Scientist: The target is a DUF4369 domain-containing protein from Bacteria division WOR-3: MNVLMLLLLCTRLELFFLKDSPDLMVRITSEVKSDRVQLYYSFKGTDWDTMNLSANNNVFEARIKAPDKFKLIGAYFAYPDGVIDDNKGELYLHEISISPRMILPFSLSQLEVMVDQAKSKITKHTHVDEAVMLLDYVDEMLGELPYVENTMIELNRNIIRSNIENLRQILK

The starting minibinder has 65 residues: MEELFEKSDIVGKKAKDDEEALDLILEAAKEYFKSQGITGLTDEEYLSYAIPMFTFAMLKKKAAA

Where does it sit?

Colleague: Its third helix lies across target M114, M133, Y137 and the I98 to P105 loop, with charged E130 alongside. Its second helix meets that loop and the target's N-terminus. All structures and outcomes here are computed, not measured.

Scientist: Each step alters the best design so far, the parent. How does predicted affinity change with E2D and D43E?

Colleague: Binder E2, in helix 1, grazes target K121, and D43, in helix 3, has no stable partner. Predicted affinity rises, making this the parent. The pose shifts, and D2 hydrogen-bonds to target Q117 and S120 and forms a salt bridge with K124. E43 only brushes target L6, so the shorter acid at position 2 may matter more, though neither swap is isolated.

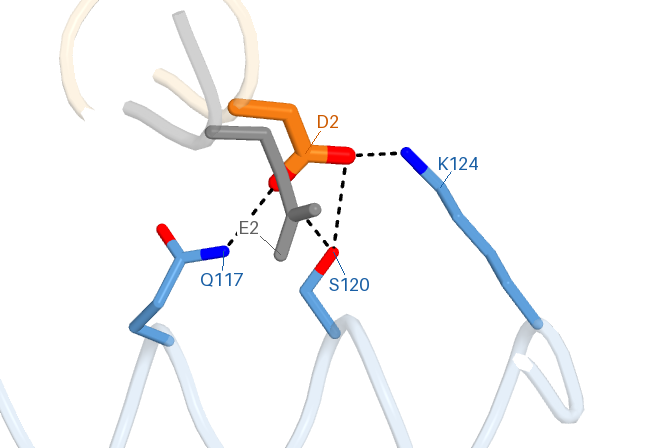
E2D by target Q117, S120 and K124, the old binder overlaid on the new pose, with the old side chain gray, the new orange and target residues blue. Each close-up shows one of several predicted models, with close polar atoms joined by dashes; the text follows the consensus of the predictions, so the two can differ.

Scientist: How would D23L, M58N and K60M change engagement?

Colleague: Binder D23 hydrogen-bonds to target V3's backbone, M58 meets target I98, and K60 meets target E130 and M133. Modelled engagement weakens, so the parent stays. M60 keeps those neighbours, but leucine cannot make the hydrogen bond and N58 leaves I98. Either loss could contribute.

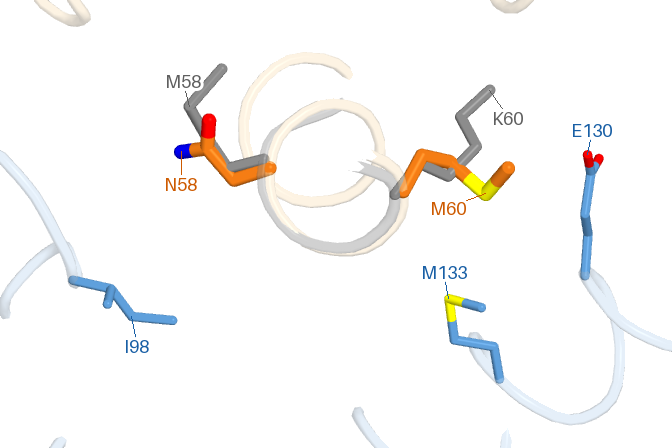
K60M and M58N with target I98, E130 and M133.

Scientist: Imagine the parent with D18N, L47A and I51L. How would it compare?

Colleague: Binder D18 hydrogen-bonds to target S99, L47 covers target V3 and L7, and I51 meets target L104, P105 and Q110. Expected affinity is far lower. N18 moves to target M102, A47 scarcely reaches L7, and L51 loses L104. Poorer nonpolar packing may compound the missing bond.

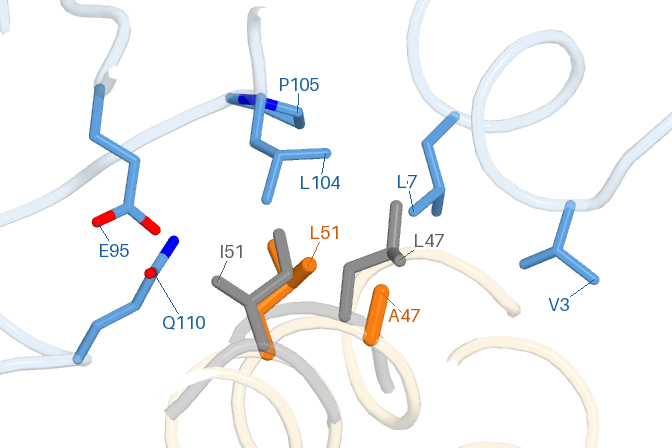
I51L and L47A with target V3, L7, L104, P105 and Q110.

Scientist: What do M1L, E43H and T55S do to affinity?

Colleague: Binder M1 and E43 skim target Q117 and L6 respectively, while T55 rests against target M114 and Y137. Predicted affinity falls sharply. The pose shifts, with positions 1 and 43 still peripheral. S55 hydrogen-bonds to target E95 but loses M114, suggesting that threonine's methyl fills useful space.

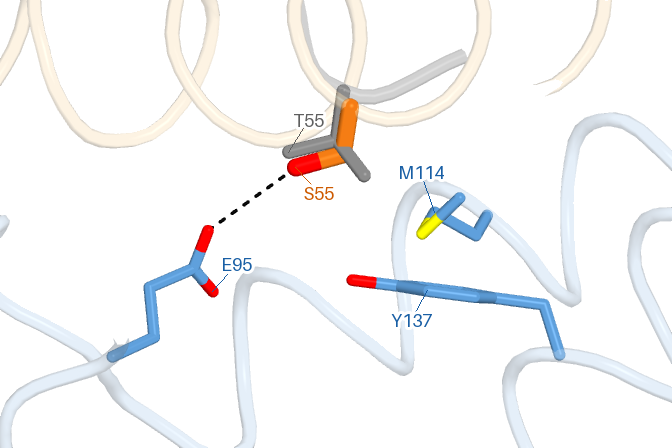
T55S with target E95, M114 and Y137.

Scientist: How does engagement respond to D9E, P52V and A65Q?

Colleague: Only binder P52 has steady partners, target Q110, V113 and M114. Predicted engagement strengthens, and all three swaps carry forward. V52 meets the same residues and the others gain none, so contacts don't explain it. Replacing proline may steady helix 3 by restoring a backbone hydrogen bond.

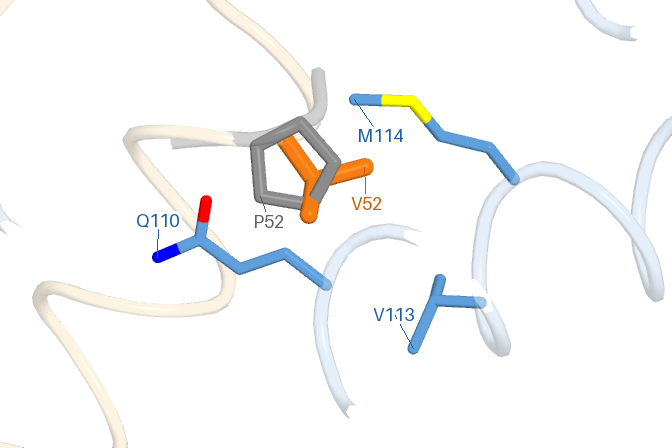
P52V with target Q110, V113 and M114.

Scientist: Suppose this parent takes D18H, L22Y and V52H.

Colleague: Binder D18 bonds to target S99, L22 touches target V3 and M102, and V52 sits against the target's Q110 to M114 stretch. Expected affinity is much lower. No reliable pose emerges, so crowding by the larger rings is only a guess.

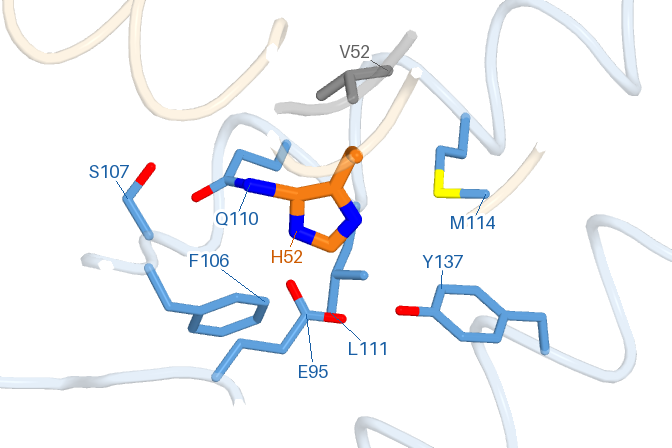
V52H with target residues including Q110, L111, M114 and Y137.

Scientist: What happens to affinity with M1H, S48V and F54Y?

Colleague: Binder M1 grazes target V113 and Q117, S48 grazes target S107 and Q110, and F54 lies on target S99, M102 and L104. Predicted affinity drops steeply. H1 has no steady partner, yet V48 meets target S109 and Q110, and Y54 hydrogen-bonds to S99's backbone. These contacts leave the drop unexplained.

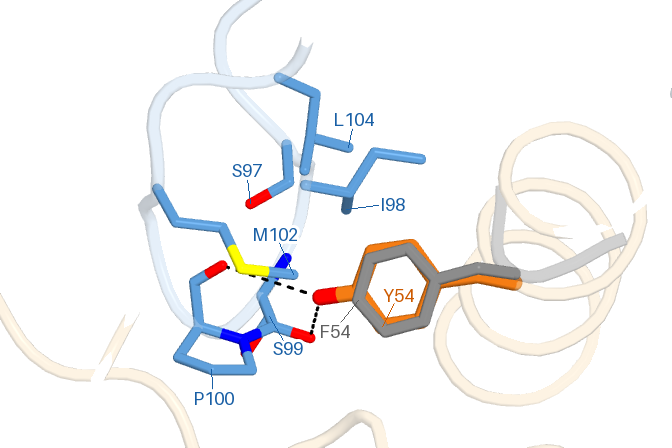
F54Y with target S99, M102 and L104.

Scientist: Would V52S and T55F alter engagement?

Colleague: Both binder residues touch target M114, with T55 also reaching target I98 and Y137. Modelled engagement weakens greatly, leaving no dependable pose. Serine may supply too little nonpolar surface, or phenylalanine too much bulk.

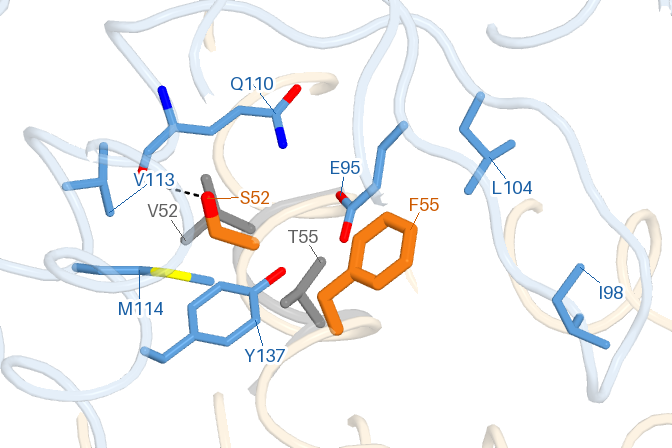
T55F and V52S with target I98, Q110, V113, M114 and Y137.

Scientist: Picture a version differing only by F5Q and M58Q.

Colleague: Binder F5 leans on target Q117, and M58 on target I98. Expected affinity is comparable, and the parent stays. Q5 hydrogen-bonds to target K121 and E130. Q58 keeps I98, perhaps because glutamine reaches farther than asparagine. Notably, binder D18 loses its bond to target S99 without an overall penalty.

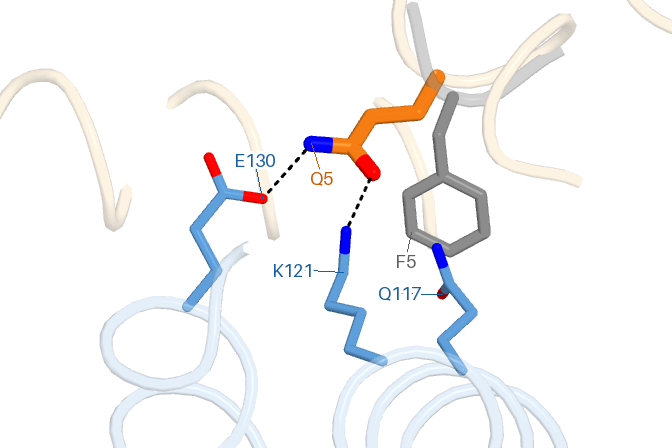
F5Q with target Q117, K121 and E130.

Scientist: Describe the affinity change from E19L and F56M.

Colleague: Binder E19 contacts target L4 and M102, and F56 contacts target E130 and L134. Predicted affinity holds steady, and neither swap is kept. L19 finds target V3, while M56 meets target M114, Q117 and L134. Flexible methionine seems to offer alternative packing.

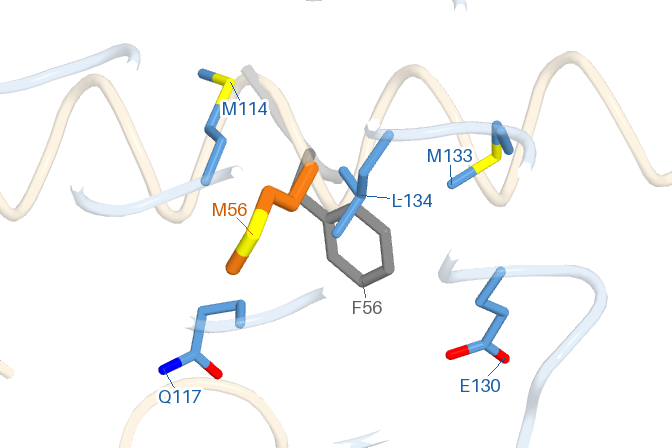
F56M with target M114, Q117, E130, M133 and L134.

Scientist: How would F5S, D18A and E19L affect engagement?

Colleague: In the parent they touch target Q117, S99, and L4 with M102, respectively. Predicted engagement is far weaker, and the pose is uncertain. E19L is tolerated in the previous step, which casts suspicion on the two shortened side chains without separating them.

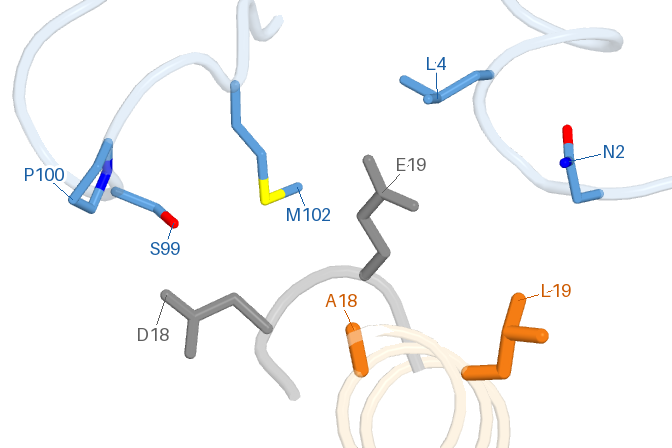
D18A and E19L overlaid on the parent's pose, with target L4, S99 and M102.

Scientist: How would a version with L59Y and K60R compare?

Colleague: Binder L59 nestles among target I98, M133 and Y137, while K60 pairs with target E130 and touches M133. Expected affinity is far lower. R60 preserves the salt bridge, but Y59 loses I98, and binder I51 loses target L104. Tyrosine may fit this nonpolar patch poorly.

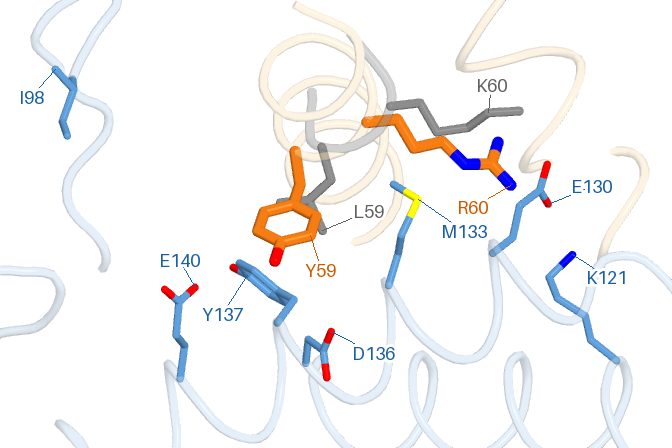
L59Y and K60R with target I98, E130, M133 and Y137.

Scientist: Where does affinity go with D18V and Y49L?

Colleague: Binder D18 bonds to target S99, and Y49 covers target V113. Predicted affinity falls a long way. V18, unable to make that bond, meets target M102, and L49 hardly reaches V113. Losing either the polar group or the broad ring could matter.

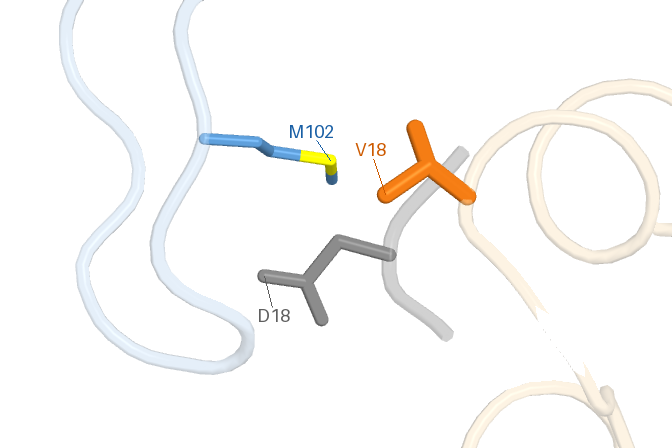
D18V with target M102, the old binder overlaid on the new pose.

Scientist: What would M1F and K62T do to engagement?

Colleague: Binder M1 skims target V113 and Q117, and K62 hydrogen-bonds to target I98's backbone. Modelled engagement weakens severely. The pose shifts, F1 merely brushes target E130, and T62 has no lasting contact, plausibly because it lacks lysine's reach.

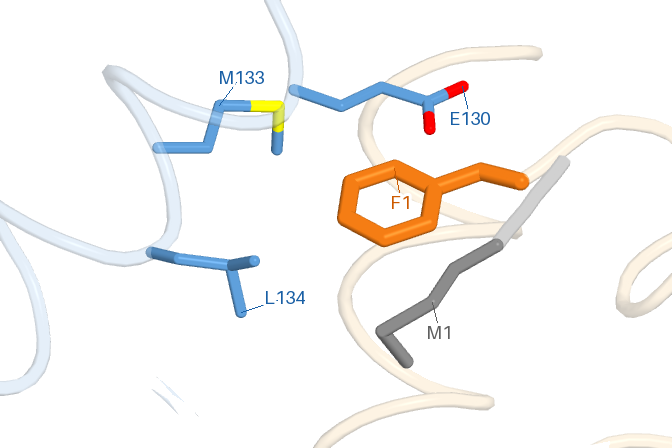
M1F with target E130, M133 and L134, the old binder overlaid on the new pose.

Scientist: Imagine M1Q, V52I and K60Q instead.

Colleague: Binder M1 is peripheral, V52 meets target Q110, V113 and M114, and K60 pairs with target E130. Expected affinity is much lower. Q1 loses contact, I52 keeps its neighbours in a shifted pose, and Q60 replaces the salt bridge with a hydrogen bond. Extra bulk or lost charge may be responsible.

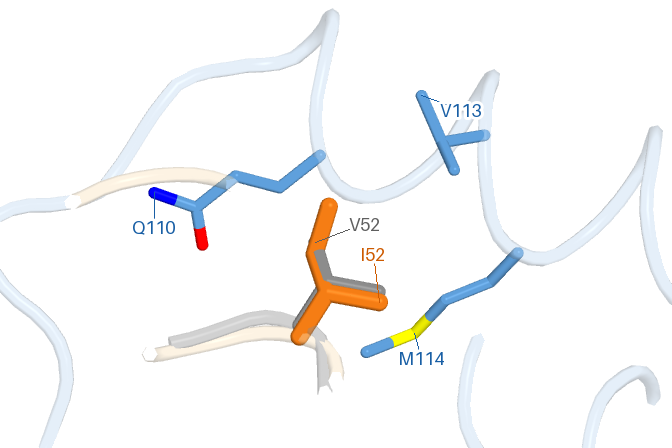
V52I with target Q110, V113 and M114.

Scientist: How does affinity respond to A29V, Q36K and A57V?

Colleague: None of these binder residues, in helices 2 and 3, steadily touches the target. Predicted affinity rises, and the swaps are kept. The new side chains also lack steady target contacts, and binder E9 now approaches like-charged target E130, so the interface offers no explanation. The valines might improve packing within the binder.

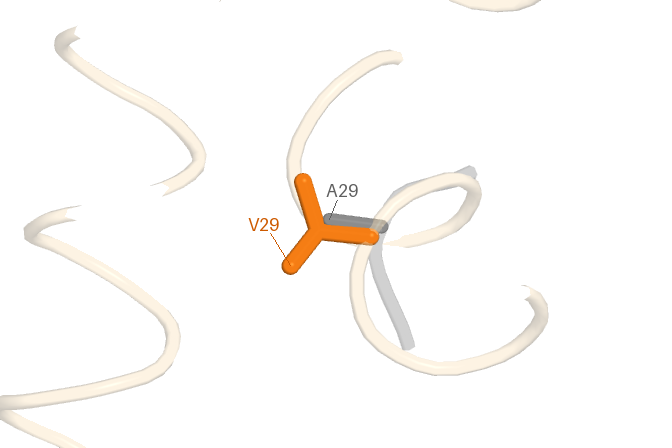
A29V, with no target residue near enough to draw.

Scientist: Which design is best overall?

Colleague: That one, predicted to bind far better than the start. It carries E2D, D9E, A29V, Q36K, D43E, P52V, A57V and A65Q: MDELFEKSEIVGKKAKDDEEALDLILEAVKEYFKSKGITGLTEEEYLSYAIVMFTFVMLKKKAAQ

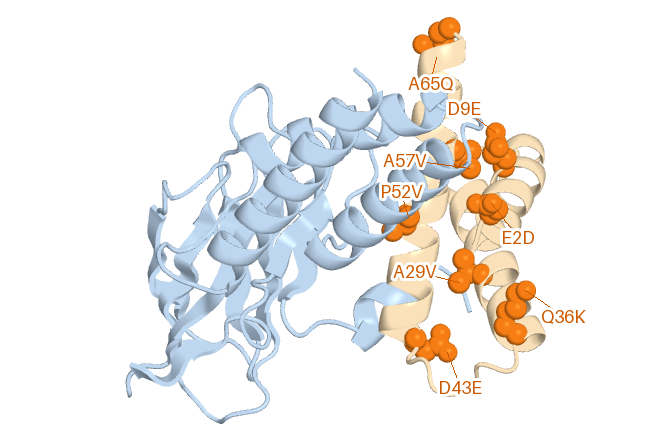
The final complex, target pale blue and binder pale orange, with side chains changed from the start as orange spheres.

Scientist: So what does this target want from a binder?

Colleague: The predictions favor a closely fitted, mostly nonpolar face on helix 3. That means binder I51 and F54 against target L104, compact V52 and T55 against target M114, and L59 among target I98, M133 and Y137. Binder position 56 appears to accept phenylalanine or methionine, and 58 methionine or glutamine.

Around that face, they favor binder D2 near target K124, K60 near target E130, and D18 near target S99. Every variant replacing D18 fares far worse, although its hydrogen bond alone seems dispensable.

They disfavor designs that shrink or enlarge T55, replace V52 with serine, histidine or isoleucine, put tyrosine at 54 or 59, or trim L47, Y49 or K62. Because the swaps come in groups, each preference remains an inference.